# Reading a minibinder's interface with Mini-ribonuclease 3

The starting design is an 87-residue minibinder that lays two helices against bacterial Mini-ribonuclease 3.

Target sequence: MEEKLIVEDNKDFIGIIRQVLDVKQVDVMSYSPLTLAYIGDDAYDLVIRTYLLGKGNMPVNKLNRMADGLVRAKAQSDMMDVIEPMLDEEEHAVYKRGRNAKSYTKAKNATVADYRRATGFEALMGYLYLQGRYVRMVELIRAGIIERLDADEI

Starting binder: NEEDEDLTDRDQRAAKKAAYRLQMLDSDPASSELVFELRVAAQNHVSLDTIRRGRALREHYAGSPDAAIRRLLTELVAILERLHARQ

In silico complex, binder last:
């Protein structure tokens, strides 16, 4: 069966990347959780910056400050308070694997715990992004940041 | 000033990326914990002790056959030094 939009712009951004750059799809679950967090950091940041640009044209310095307030480890950790109960078993396993990745000691304080939870969040984002599950990814992001979006600073 | 804040933001992002890559490549638990601590410091406050520990880690891996680890540690230490200088 021939795919209709193989070389045209379409909703499957990951498919376009793979086809045009001539790379094979890899089983997403074969990536380490840190690899997932690595790409998830970029994917989440892109979503946030796309959202902020859609709210209005602004100087790049203001865009950077607003984006930082949503992408920093504390913000991501707080988002997981809302997001974690929404996850199915596989999604939750991915989050936990990222949160616990190469964690050889208990967290020494709340700041370290926040950074580990943030790594889990980014692993989850990378997992969803690489699977092309963009609606699920953005729905979780929306749920996690809705209280922060009520601030007038945006 | 705003120019320093932009450079700091960029360096903090770069440190995060370098640290993720180092943790993916390094299987030694003690080194991995230190890289994580360096990442946390880069996002909060980089002390002279942070820089000393980063430099010691770079020296520890100076003979490593893994060029990516050597390059990433050189990059990470340079970032930590810049962050400290702007504090």
């Amino acid at each position: 069966m021939e795919e209709k939009l193989i070389v045209e712009d379409n909703k499957d951004f990951i498919g376009i990347i793979r086809q045009v750059l001539d790379v094979k799809q890899v089983d997403v679950m074969s990536y380490s959780p840190l690899t997932l967090a690595y790409i998830g950091d970029d994917a989440y940041d892109l979503v946030i910056r796309t959202y902020l640009l859609g709210k209005g044209n602004m100087p790049v310095n203001k865009l950077n400050r607003m984006a930082d307030g949503l992408v920093r480890a504390k913000a991501q950790s707080d988002m997981m308070d809302v997001i974690e109960p929404m996850l199915d078993e596989e999604e939750h396993a991915v989050y936990k694997r990222g949160r616990n990745a190469k964690s050889y000691t208990k967290a020494k304080n709340a700041t370290v715990a926040d950074y580990r939870r943030a790594t889990g969040f980014e692993a989850l984002m990378g997992y969803l992004y690489l699977q092309g599950r963009y609606v699920r990814m953005v729905e979780l992001i929306r749920a996690g940041i809705i209280e922060r979006l009520d601030a007038d600073e945006i | 000033n705003e120019e320093d804040e932009d450079l700091t933001d960029r360096d903090q992002r770069a440190a995060k990326k370098a640290a993720y890559r180092l943790q993916m490549l390094d299987s030694d638990p003690a080194s991995s914990e230190l890289v994580f601590e360096l990442r946390v410091a880069a996002q909060n406050h980089v002390s002279l002790d942070t820089i000393r520990r980063g430099r010691a880690l770079r020296e520890h891996y100076a003979g490593s056959p893994d060029a990516a680890i050597r390059r990433l540690l050189t990059e990470l230490v340079a970032i930590l030094e810049r962050l400290h200088a702007r504090q």

Binder helix 1 runs along the target's L34 and Y38 and an acidic patch formed by D41, D42, D45 and E122. Helix 2 meets the target loop around Y104 and the helix bearing Y115. Nothing here is measured in a lab: the structures are predicted, and each effect is judged by a computed score for the interface.

## 1. What does S32Q/E33F do?

It gives a predicted loss. The binder's F33 still rests against target Y104 but cannot make the glutamate's hydrogen bond to that residue's backbone, while Q32 only grazes target K102. The missing bond may matter, though the two substitutions are not tested separately.

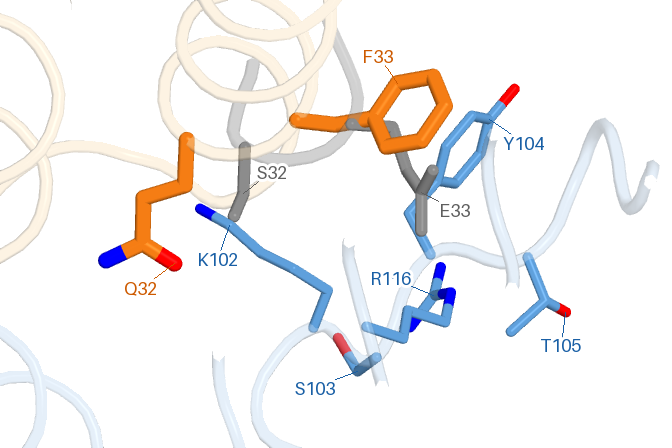
S32Q/E33F near target K102, Y104 and R116, with old side chains in gray, new ones in orange and target residues in blue. These views use one predicted model apiece and draw its polar contacts as dashes; some don't hold up in repeat predictions, and the text doesn't count them.

## 2. How does S27W/E33V fare?

The pair is inferior to the start by the score. Binder S27 brushes the target loop, whereas W27 finds no lasting contact. V33 stays against target Y104 without the backbone hydrogen bond, again suggesting that nonpolar contact alone does not replace glutamate here.

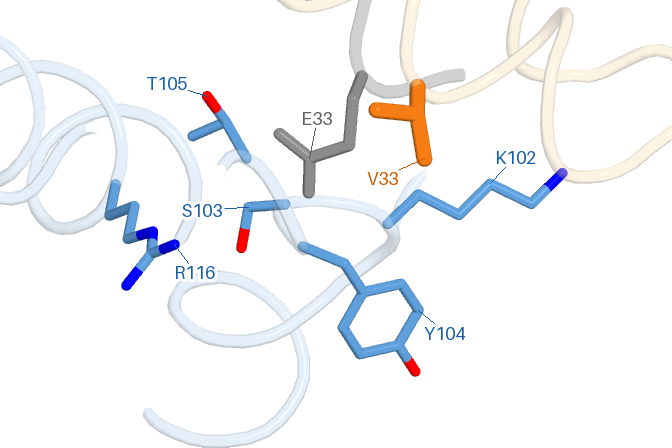
E33V beside target residues K102 to T105 and R116.

## 3. What happens with K16R?

The result is a predicted loss. Binder K16 forms salt bridges with target D41 and E122, but arginine keeps only the one to D41, and binder K17 loses contact with target Y38. In this setting, the same charge on a longer side chain seems less well placed.

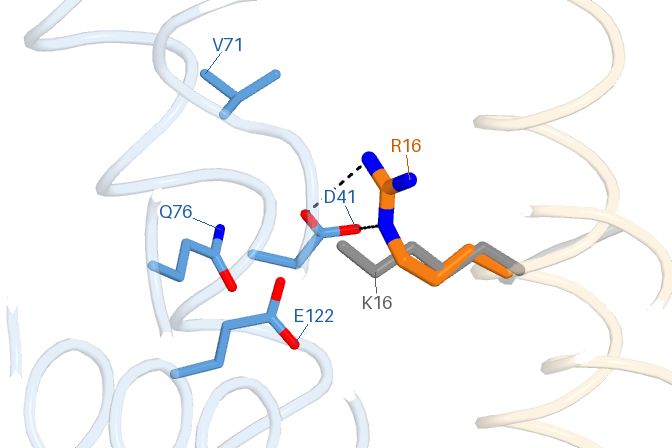
K16R among target D41, V71, Q76 and E122.

## 4. What comes of K16W/E33W?

A large predicted loss follows, and the binder can no longer be placed reliably. Tryptophan cannot reproduce the salt bridges from binder K16 to target D41 and E122, and the glutamate that bonds to target Y104 is gone too. Lost charge and added bulk are both plausible causes.

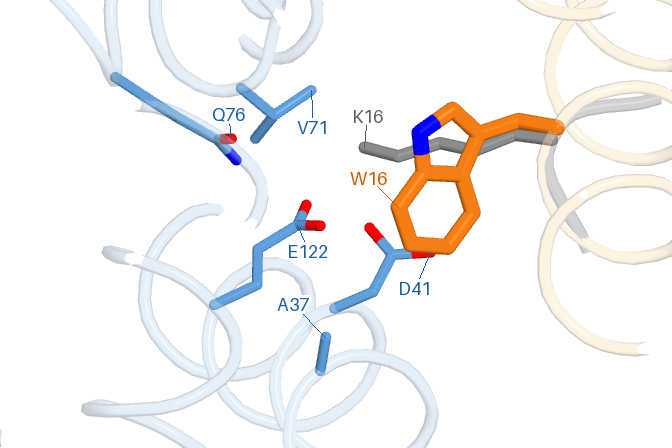
K16W laid onto the earlier design's pose, near target A37, D41 and E122.

## 5. How does K16R/N44S compare?

By the score, it is inferior to the start. Binder R16 again pairs with target D41 but not E122. The shorter S44 also gives up the asparagine's hydrogen bond to target Y115, so each helix loses a polar link.

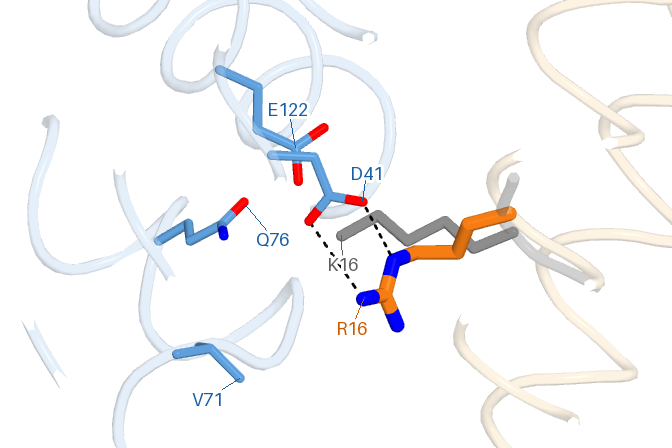
K16R with target D41, V71, Q76 and E122.

## 6. What is the effect of M24W/F36V?

The predicted loss is large, with no dependable model of the complex. In the start, binder M24 nestles against target L34, T35 and Y38, and binder F36 covers target V112, Y115 and R116. Tryptophan may crowd the first patch, or valine may underfill the second.

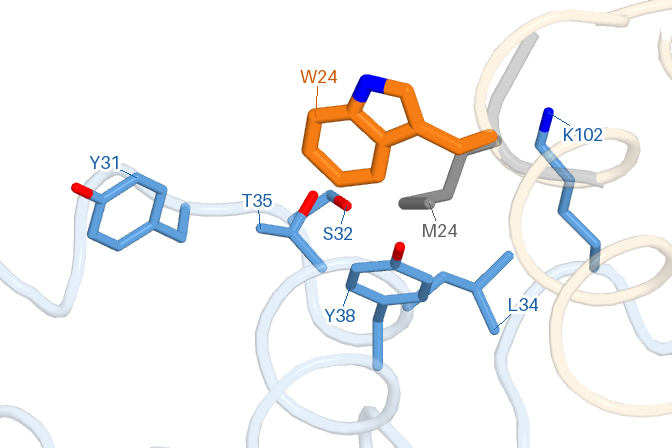
M24W laid onto the earlier design's pose, near target L34, T35 and Y38.

## 7. What does N44K do?

This single substitution brings a large predicted loss and leaves the binder's position uncertain. Binder N44 hydrogen-bonds to target Y115, and a long, positive side chain probably suits that spot poorly.

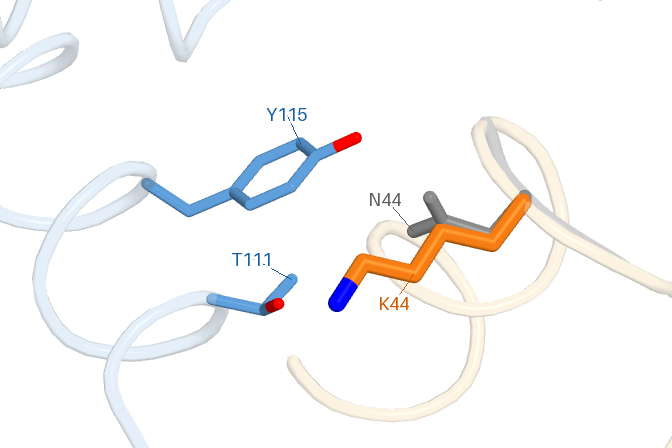
N44K laid onto the earlier design's pose, beside target T111 and Y115.

## 8. Where does R21E/V40R lead?

It is far inferior by the score, so the start remains the best design so far. No trustworthy arrangement emerges. R21E reverses the charge of a side chain lying on target Y38, near the acidic patch, while V40R puts a long, charged group where valine meets target Y115. Either could be responsible.

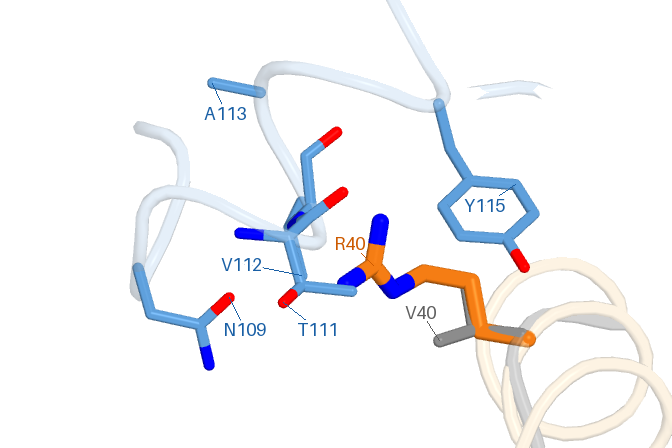
V40R laid onto the earlier design's pose, near target T111, V112 and Y115.

## 9. How does D6V/N44D fare?

It yields a predicted gain, and both substitutions are carried forward. Binder D6 skims target N64, and V6 lightly touches both that residue and target V60. Binder D44 loses the hydrogen bond to target Y115. Elsewhere, binder E5 pairs with target R65 and binder S32 settles against target Y104. The contacts at the substituted positions do not readily explain the gain.

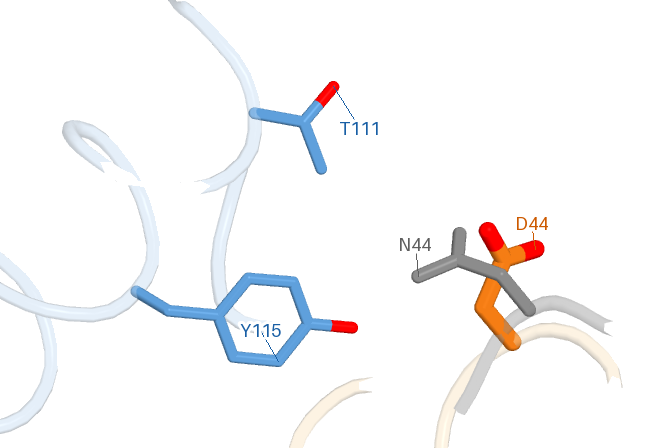
N44D beside target T111 and Y115.

## 10. What does K16R do alongside D6V/N44D?

It causes a large predicted loss against the best design so far. Binder K16 still bridges target D41 and E122 in that design, and arginine may disturb the arrangement, but the modelled complex is too uncertain to show how.

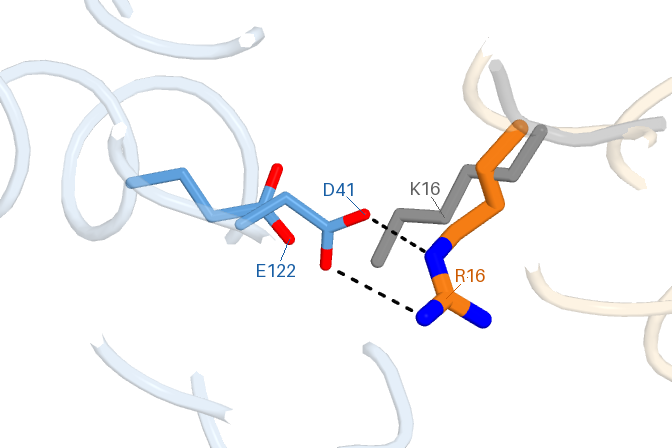
K16R with target D41 and E122.

## 11. What happens with K17H/R21D?

The variant is far inferior by the score and has no reliable placement. Binder K17 and R21 both lie against target Y38, and K17 also forms salt bridges with target D41 and D42. Swapping these positive residues for a mostly neutral histidine and a negative aspartate probably spoils the match to this acidic surface.

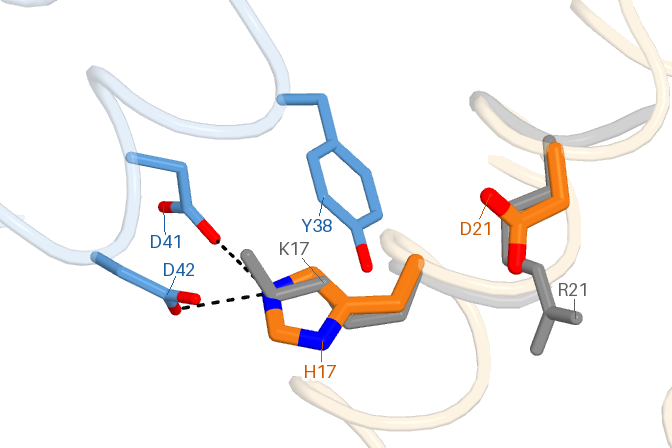
K17H/R21D facing target Y38, D41 and D42.

## 12. What comes of D9A/R39A?

The predicted gain is large, and this becomes the best design so far. Binder position 9 shifts its contact from target N64 to D68. Position 39 trades a hydrogen bond to target T119 for contact with target Y115, and binder E2 gains a salt bridge to target R65.

In the start, binder D9 sits close to the equally negative target D68, so alanine may relieve repulsion. Trimming R39 may also let helix 2 fit more snugly. The credit belongs to the pair.

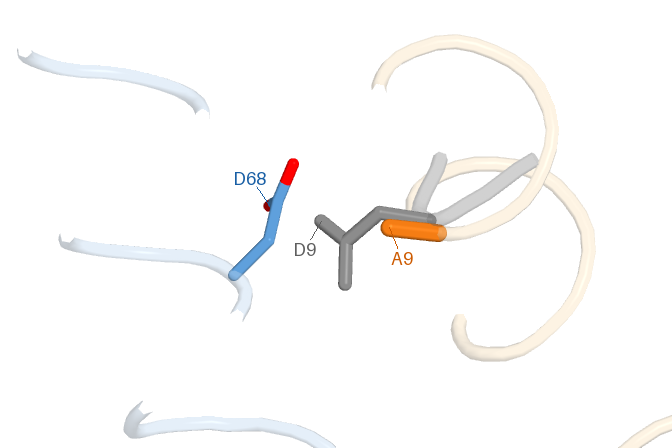
D9A beside target D68, with the old binder laid onto the new pose.

## 13. How does Q12W/F36Y compare?

By the score, it is far inferior to the best design so far. Binder Q12 has no stable partner, while W12 reaches target D68, V71 and R72. Binder F36 touches target S103, T105, V112, Y115 and R116, but Y36 meets only Y104 and Y115. The added hydroxyl may fit that niche poorly, although tryptophan could also be costly despite its new contacts.

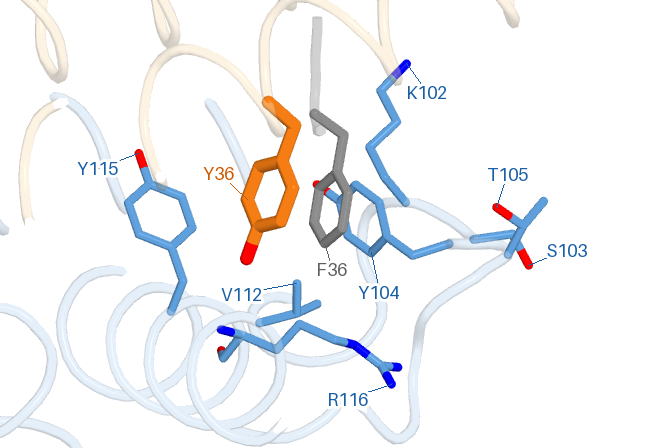
F36Y among target S103, Y104, T105, V112, Y115 and R116.

## 14. What is the effect of A19G/D44N?

A large predicted loss results. Glycine removes binder A19's faint contact with target Y115 and may destabilize helix 1. Binder D44 hydrogen-bonds to target T111 in the best design so far, whereas N44 touches it without that bond. Either change could contribute.

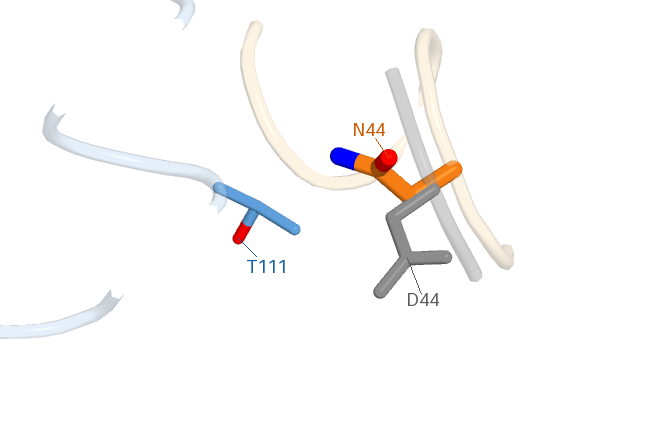
D44N next to target T111.

## 15. Where does Y20V/D44N lead?

It leads to a predicted loss. Binder Y20 spreads over target L34, A37, Y38 and T119 and hydrogen-bonds to target T119 and E122. Valine, with neither ring nor hydroxyl, only grazes L34. That looks costly, but binder N44 again lacks the bond to target T111, so the cause is not isolated.

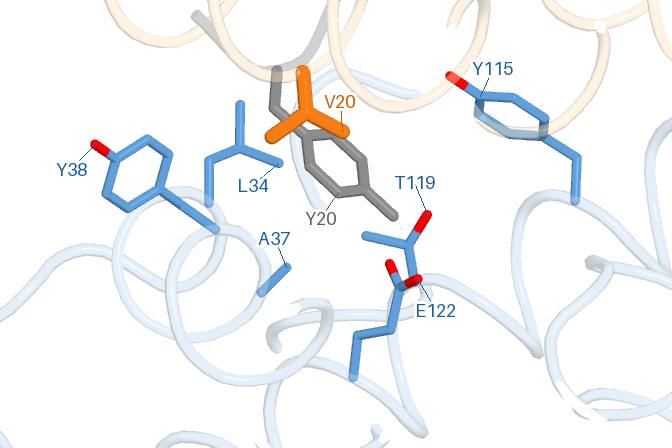
Y20V among target L34, A37, Y38, T119 and E122.

## 16. What does Q12F do?

It is far inferior by the score and is not kept. Neither glutamine nor phenylalanine holds a steady contact with the target, so direct contacts do not explain the result. Nearby, binder K16 shifts its packing from target Y115 to D41, hinting at an indirect effect.

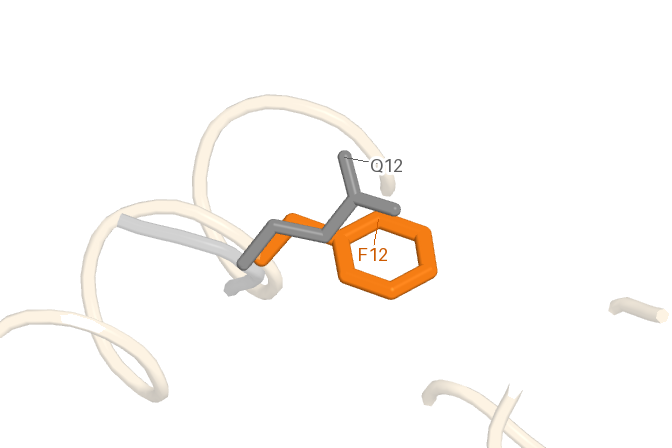
Q12F with the old binder laid onto the new pose and no target residue close enough to draw.

## 17. What does K16R do alongside D6V/D9A/R39A/N44D?

Here it is superior by the score, and it is kept. Binder R16 gives up lysine's salt bridge to target D41 but retains those contacts made with target E122 and Y115. It adds contact with target A73 and hydrogen bonds to target Q76 and the V71 backbone, as suits arginine's broad, donor-rich tip. Only D9A/R39A separates this variant from that of trial 10, so that pair presumably lets arginine take up this position.

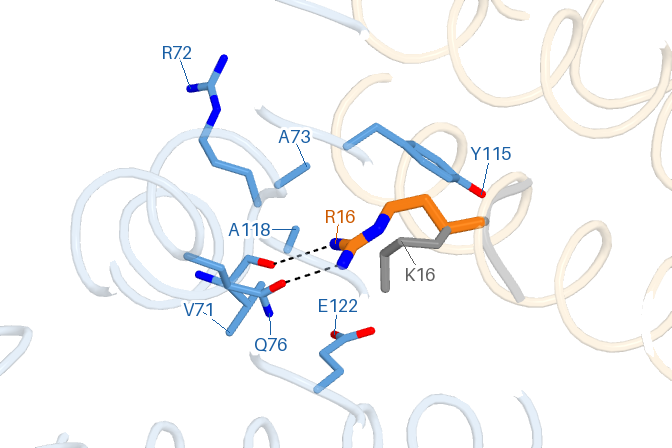
K16R among target V71, A73, Q76, Y115 and E122.

## The overall best design

The best design carries D6V/D9A/K16R/R39A/N44D. It is far superior to the start by the score, and its interface is predicted with confidence.

Final binder: NEEDEVLTARDQRAARKAAYRLQMLDSDPASSELVFELAVAAQDHVSLDTIRRGRALREHYAGSPDAAIRRLLTELVAILERLHARQ

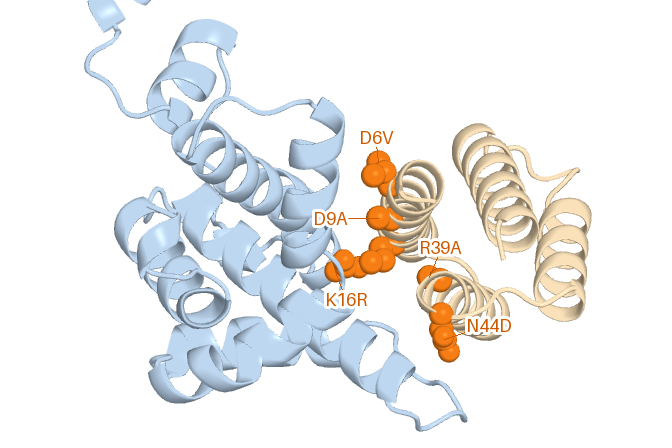
The whole final complex, with the target in pale blue, the binder in pale orange and side chains that differ from the start as orange spheres.

## What this target wants from a binder

On binder helix 1, the predictions favor positive side chains facing the acidic patch: R13 and K17 toward target D41 and D42, and position 16 toward target E122. Arginine outperforms lysine at 16 only once D9A/R39A is present. Binder Y20 supplies a ring and a hydrogen-bonding hydroxyl, and with R21 and the flexible, nonpolar M24 it covers the target surface from L34 to Y38.

On helix 2, they favor phenylalanine at 36 and a compact valine at 40 against target V112 and Y115, with glutamate at 33 beside target Y104. Alanines at binder positions 9 and 39 are favored as a pair, as are valine at 6 and aspartate at 44.

The predictions argue against lysine at binder position 44, aromatic residues at 12 and, on the evidence of paired substitutions only, acidic residues at 21 or nonpolar ones at 33.